Substitutions in a nanobody directed at a bacterial cupin domain protein

The target is a bacterial cupin type-2 domain-containing protein.

Target sequence: MRKTVTLFATTALALTLASGTASATPGSGVAGTILAQKTIGHTDYTLREITVQPGGYTGWHFHDGTLYAYVKAGTLTHNLADCSIDGIFAAGRAFTEKPDQVHIGRNLGTTPLVLEVLYVLPAGSPLSEDAPDPGCGF

Starting nanobody, numbered sequentially rather than by an antibody scheme: QLQLVESGGGLVQAGGSMRLSCAASGSTISKYEGWHRQAPGKQRELVAAIVGGNTYYDDSVKGRFTISRDNTKNTVYLQMNSLKVEDTAVYYCARGVYESGRTKYYWGQGTQVTVSS

Here is the predicted structure of the unmutated complex.
Amino acid sequence: MRKTVTLFATTALALTLASGTASATPGSGVAGTILAQKTIGHTDYTLREITVQPGGYTGWHFHDGTLYAYVKAGTLTHNLADCSIDGIFAAGRAFTEKPDQVHIGRNLGTTPLVLEVLYVLPAGSPLSEDAPDPGCGF
Amino acid sequence: QLQLVESGGGLVQAGGSMRLSCAASGSTISKYEGWHRQAPGKQRELVAAIVGGNTYYDDSVKGRFTISRDNTKNTVYLQMNSLKVEDTAVYYCARGVYESGRTKYYWGQGTQVTVSS
Repeated sequence: MRKTVTLFATTALALTLASGTASATPGSGVAGTILAQKTIGHTDYTLREITVQPGGYTGWHFHDGTLYAYVKAGTLTHNLADCSIDGIFAAGRAFTEKPDQVHIGRNLGTTPLVLEVLYVLPAGSPLSEDAPDPGCGF
Repeated sequence: QLQLVESGGGLVQAGGSMRLSCAASGSTISKYEGWHRQAPGKQRELVAAIVGGNTYYDDSVKGRFTISRDNTKNTVYLQMNSLKVEDTAVYYCARGVYESGRTKYYWGQGTQVTVSS
């Protein structure tokens, strides 16, 4: 019987950080409401309002299709997995997210961030898929 | 449960090359396959990943490292060329598997890579 095949703590010795059954990065201070949803052919269209509290973040994640987003209030800081900022989007701005692109949305401001997001996904897809923390320090 | 086993690590001179392998035991549909590393006193960080049809690299390794997948062997590779002392770390492979409505991540036990000057 192999005791070391679990990703859990056995190879961490004194450190559990090396053994990993860890989930992907959780978000913090994020809530969402689905406003509309319809499947047309092989595509799910979901309109969702997302609120991110000050200091909150979505966690690291990606999507199985394209998102079309609009900033209704506040300012979004958007990072890619290489830790770069690919956008800072104030209220009134729109942007897109490509499929299979690992990213995080952060609210570095002092007021709520509110996004209106249209998800255009292959039918049956989850709205997002968690990704491991790439180690950007934030 | 899915198990990942890294191999190929060891000691190498700066400027040298090394190939890491991550063999998976178990059949899964995977959307994320990646290599991460942790240097002493540092946070674990992404080195390279395959996410769907996209390949991602940390800026510090771009042009030197190549991630690839052999589906027939259920194995993911990291080819590391032009190695530098700052590449010294424990390297972990990760695989994200969609289970019960969310992606669950499995990690290998790690393999030490040491680059001497």

Every structure and binding effect described here is a computational prediction, not a measurement.

The first step, Y105E, replaces a CDR3 tyrosine that lies against target A24, D130, A131 and P132 and hydrogen-bonds to the D130 backbone. The substitution makes predicted binding far weaker, and the starting design remains the current lead. The variant cannot be placed reliably on the target. Glutamate probably fails to cover the proline as a ring does, and it brings negative charge toward D130.

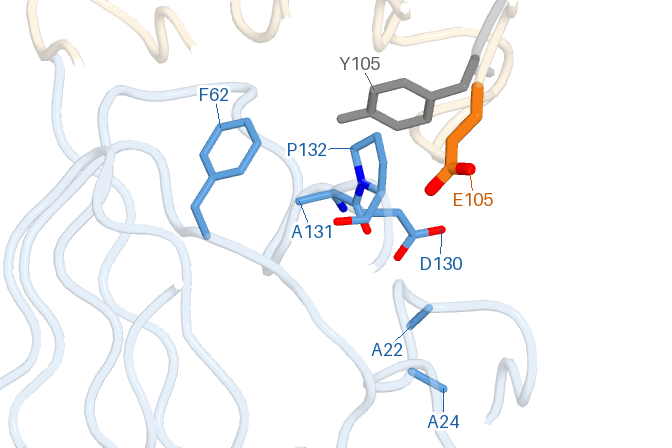
Y105E beside target D130, A131 and P132, with the old side chain in gray, the new one in orange and target residues in blue. Throughout, dashed lines are the polar contacts of just the one model drawn; the text counts only contacts that most of the models share.

The second step, Y32L, alters a CDR1 tyrosine that also rests on target P132. By the model's reckoning, the variant is a far weaker binder than the current lead, and it is dropped. No dependable binding geometry emerges. Since leucine is still hydrophobic, the loss suggests a need for tyrosine's broad aromatic face, a common partner for proline.

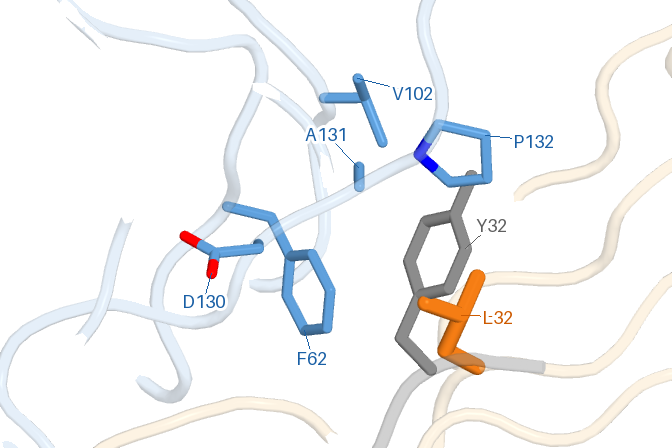
Y32L with target F62, V102 and P132.

The third step, Y98D/T103Y/Y105W, changes three CDR3 residues: Y98 touches target P126, T103 hydrogen-bonds to target E129, and Y105 covers target D130 to P132. Predicted recognition of the target is far poorer, so the lead stands. Without a credible complex, the loss cannot be assigned to one substitution, although added bulk and a new acid near an acidic loop are both plausible causes.

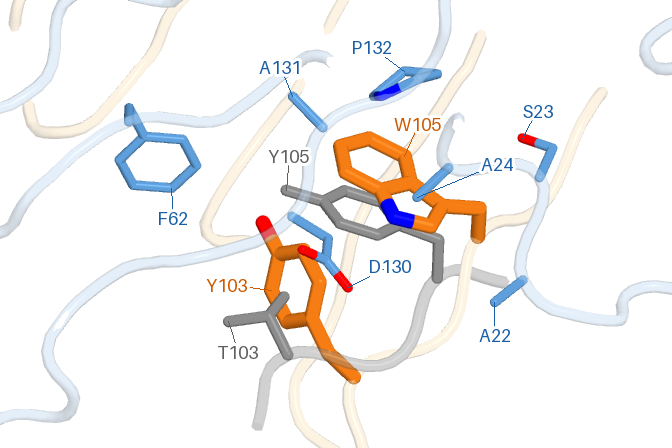
Y105W and T103Y near target A24, D130, A131 and P132.

The fourth step, R102Q, concerns a CDR3 arginine with no persistent target contact. It leaves predicted binding about the same and is not adopted. Glutamine forms no lasting contact either, so the charge here appears to matter little in this design.

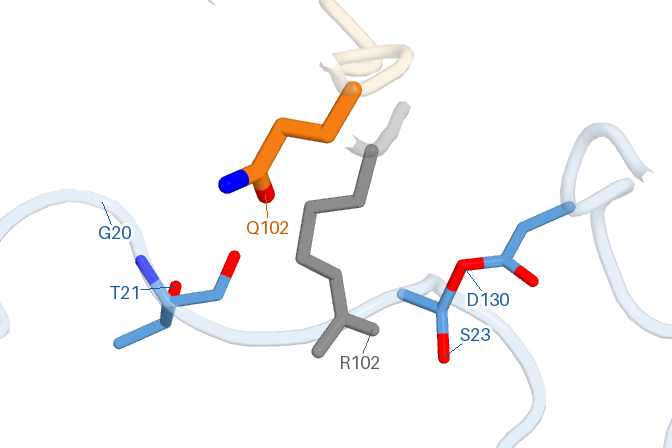
R102Q with target T21, S23 and D130.

The fifth step is K31F/Y32W/Y56E. In CDR1, K31 lies against target F62 and forms salt bridges with D64 and D100, while Y32 meets target P132. In CDR2, Y56 touches target Q101 and hydrogen-bonds to the D100 backbone. The model rates this variant a far weaker binder than the current lead, which is kept. Its placement is uncertain. Removing the salt bridges while adding an acid probably suits this acidic surface badly, but the larger ring at position 32 may also contribute.

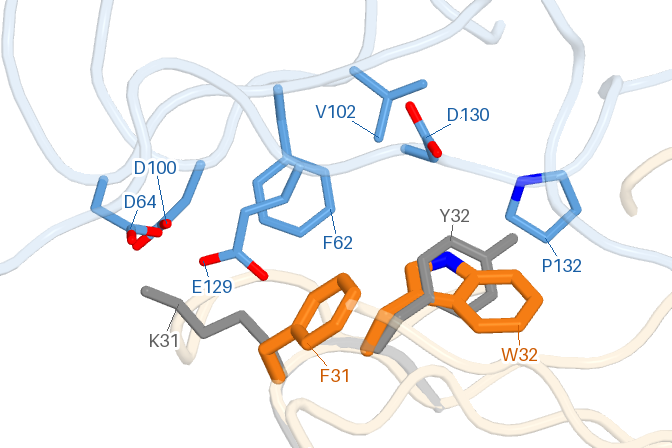
K31F and Y32W, laid onto the earlier design's pose, among target F62, D64, D100 and P132.

The sixth step applies Y105W alone, replacing the tyrosine that contacts target A24 and D130 to P132. Modelled recognition is poorer, and tyrosine stays. Tryptophan still covers D130 to P132, but it meets target A22 instead of A24, the hydrogen bond to D130 disappears, and the nanobody shifts. An aromatic ring thus seems to do only part of the job, with tyrosine's size and hydroxyl supplying the rest.

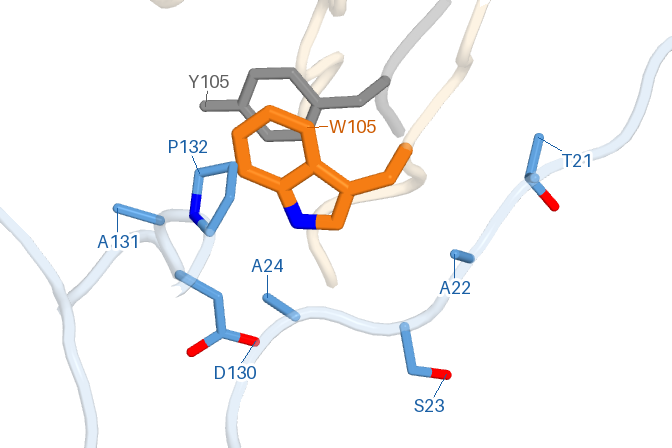
Y105W beside target A22, A24, D130, A131 and P132.

The seventh step, Y56K/R102H/T103R, replaces the tyrosine at target D100 and Q101, the unengaged arginine, and the threonine bonded to target E129. Together they weaken predicted binding, and none is kept. Binder R103 forms a salt bridge with E129, but K56 only grazes Q101 and H102 has no stable partner. The nanobody also moves, and its framework H36 leaves target P132. The new charge pair apparently does not offset these losses.

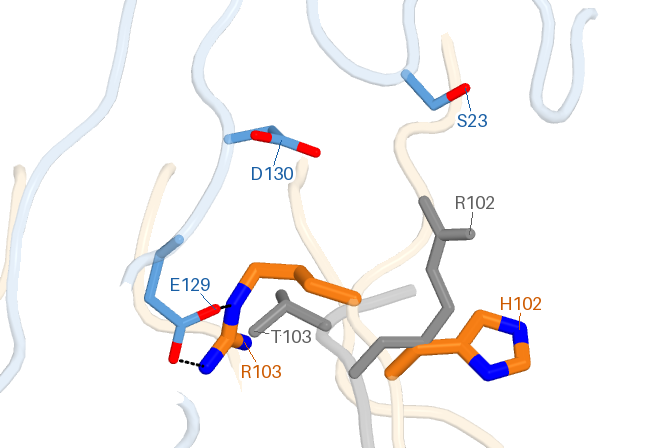
T103R and R102H with target S23, E129 and D130.

The eighth step, G53A/N54S, lies in CDR2, where G53 brushes target D100 and N54 hydrogen-bonds to the backbone of target P99 and D100. By the model's reckoning, the variant is a stronger binder, and it becomes the current lead. The backbone of binder A53 now hydrogen-bonds to D100, and K31 gains packing against target D64. However, S54 hardly reaches D100, and Y56 loses its bond there. The loop may settle more favorably, though neither substitution can be credited alone.

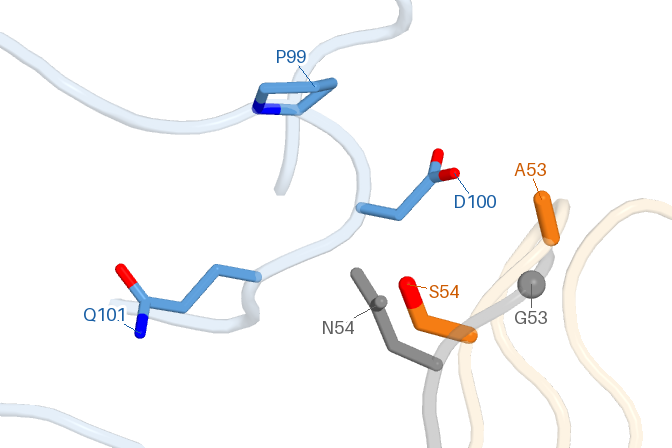
N54S and G53A beside target P99, D100 and Q101.

The ninth step, V51W/Y98R, replaces a CDR2 valine nestled among target F62, D100 and V102, along with the tyrosine at target P126. Computed recognition is far poorer, leaving the lead unchanged. No trustworthy arrangement is found. Tryptophan may be too large for the valine's niche, but its effect cannot be separated from that of Y98R.

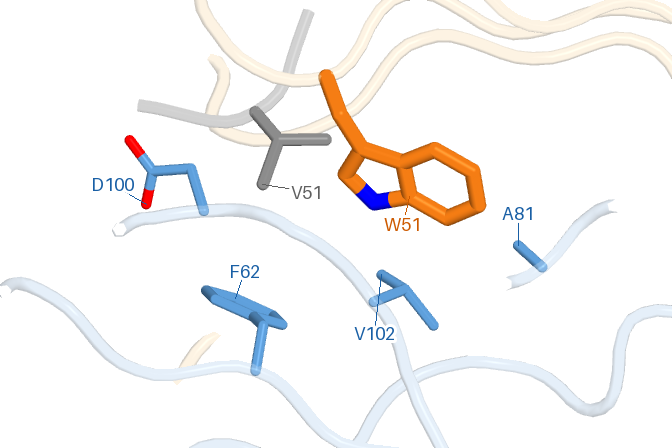
V51W among target F62, A81, D100 and V102.

The tenth step, I29S, changes a CDR1 isoleucine that has no regular contact with the target. The substitution strengthens predicted binding and joins G53A/N54S in the lead. Serine has no consistent partner either, so the contacts do not explain the gain. An indirect effect on the loop carrying binder K31 and Y32 is possible.

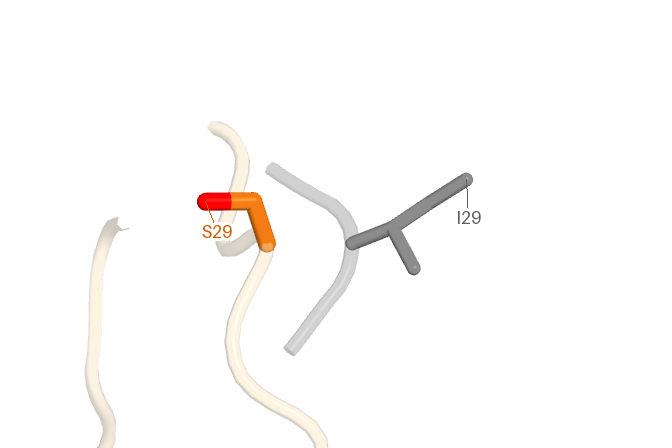
I29S, with the old binder laid onto the new pose and no target residue near enough to draw.

The eleventh step tests Y105E in this new background, where the tyrosine still covers target D130 to P132 and bonds to the D130 backbone. The variant is predicted to be a far weaker binder than the current lead and is discarded. It again lacks a reliable placement, suggesting that the accepted substitutions have not eased the dependence on this tyrosine.

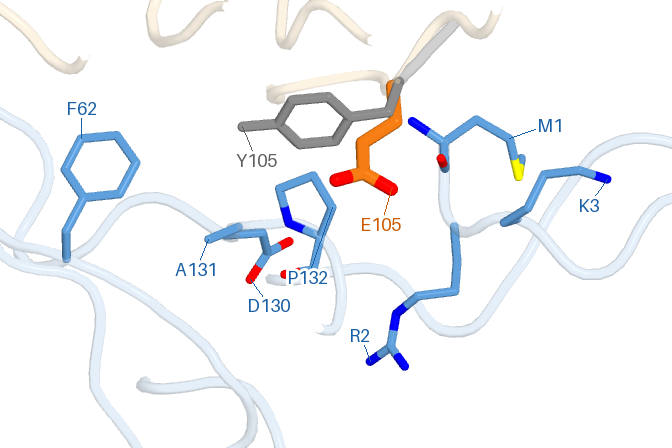
Y105E, laid onto the earlier design's pose, near target F62, D130, A131 and P132.

The twelfth step, T28V/Y105E, pairs the same replacement with one at a CDR1 threonine that does not steadily touch the target. Predicted recognition is far poorer, and the lead is retained. No convincing complex forms in the model. Y105E is probably sufficient to explain this, so little can be inferred about T28V.

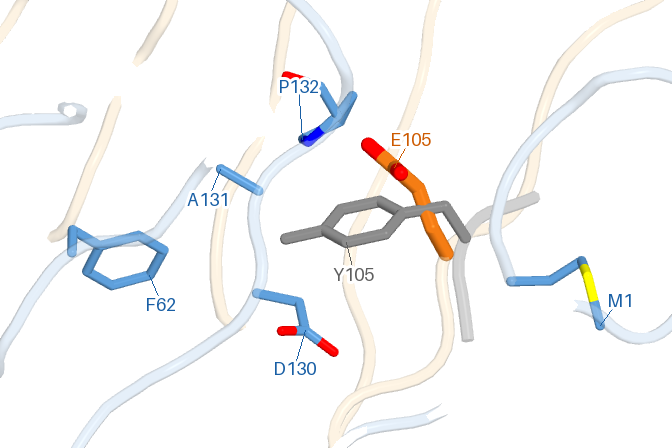
Y105E in the double variant, laid onto the earlier design's pose, with target D130, A131 and P132.

The thirteenth step, Y56R, replaces a tyrosine that now lies against target A81 and D82. It makes predicted binding far weaker and is rejected. Arginine touches target Q101 instead of pairing with D82. As the earlier lysine variant also hints, a nearby acid does not guarantee a salt bridge, and the ring's packing may be worth more.

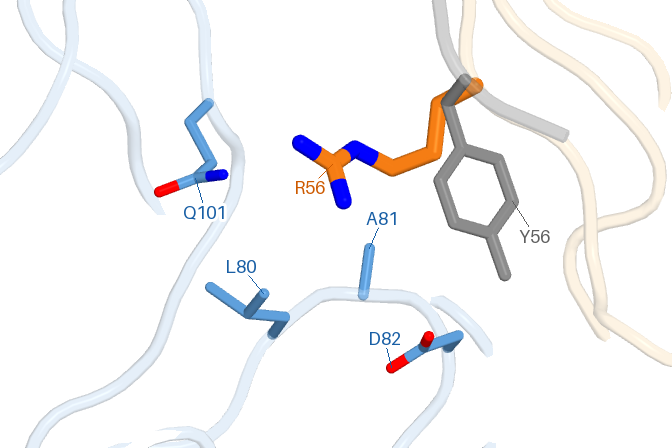
Y56R with target A81, D82 and Q101.

The fourteenth step is T28V/A53G/T55I. Neither binder threonine has a lasting target contact, while A53 bonds to target D100 through its backbone. The model judges this variant a stronger binder, and it becomes the current lead. The restored G53 keeps that bond, which therefore does not require alanine. V28 and I55 remain unengaged, but binder K31, Y98 and R102 gain packing against target E129, P126 and D130, respectively. The benefit looks indirect and cannot be traced to one substitution.

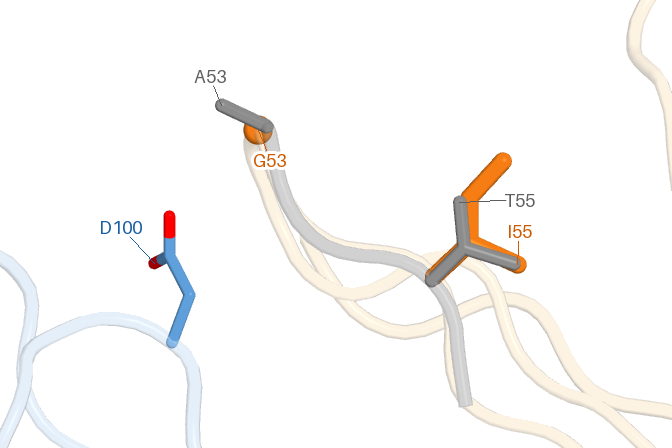
A53G and T55I with target D100.

The fifteenth step, G101S/Y105L, changes a CDR3 glycine without a stable partner and the tyrosine spanning target D130 to P132. Modelled recognition is poorer, so the lead holds. S101 makes no lasting contact, and L105 reaches only P132. Binder H36 and T103 gain contacts with target P132 and D130, respectively, but K31 loses its salt bridge to target D100 and R102 loses its packing and salt bridge with D130. Leucine probably fills the tyrosine's site incompletely, although a contribution from G101S is not excluded.

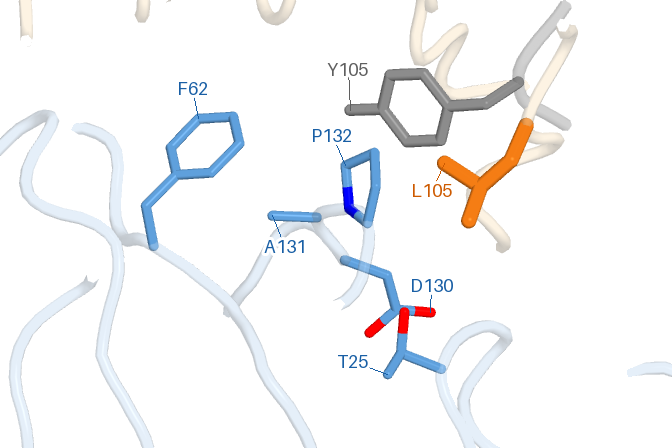
Y105L beside target F62, D130, A131 and P132.

The best design overall comes from the fourteenth step and carries T28V/I29S/N54S/T55I relative to the start. It is predicted to bind far more strongly than the starting nanobody, with a confidently modelled interface.

Final sequence: QLQLVESGGGLVQAGGSMRLSCAASGSVSSKYEGWHRQAPGKQRELVAAIVGGSIYYDDSVKGRFTISRDNTKNTVYLQMNSLKVEDTAVYYCARGVYESGRTKYYWGQGTQVTVSS

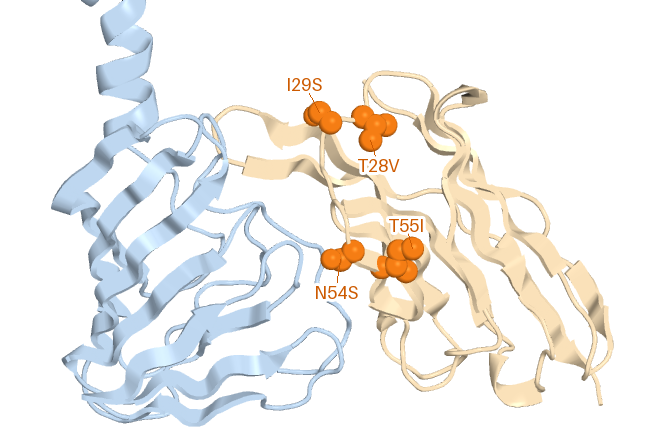
The final complex, with the target in pale blue, the binder in pale orange and side chains that differ from the start as orange spheres.

Against these acidic, proline-rich target loops, the predictions favor tyrosines at binder positions 32, 56 and 105, each supported by single substitutions. Y32 and Y105 cover target A131 and P132, Y105 also bonds to the D130 backbone, and Y56 rests on target A81 and D82. With less direct evidence, they favor lysine at 31 for target D64 and D100, a compact hydrophobic residue at 51 for target F62 and V102, and tyrosine at 98 for target P126. Backbone hydrogen bonds from binder L46, G53 and T103, the R102 salt bridge and W107 against target P132 add further support.

The predictions disfavor an acid at 105, replacing the three key tyrosines with the other side chains tried, and probably extra bulk at 51. Adding positive charge merely because the target is acidic brings no predicted benefit here. They favor keeping the central contacts intact and making modest changes at neighboring CDR1 and CDR2 positions.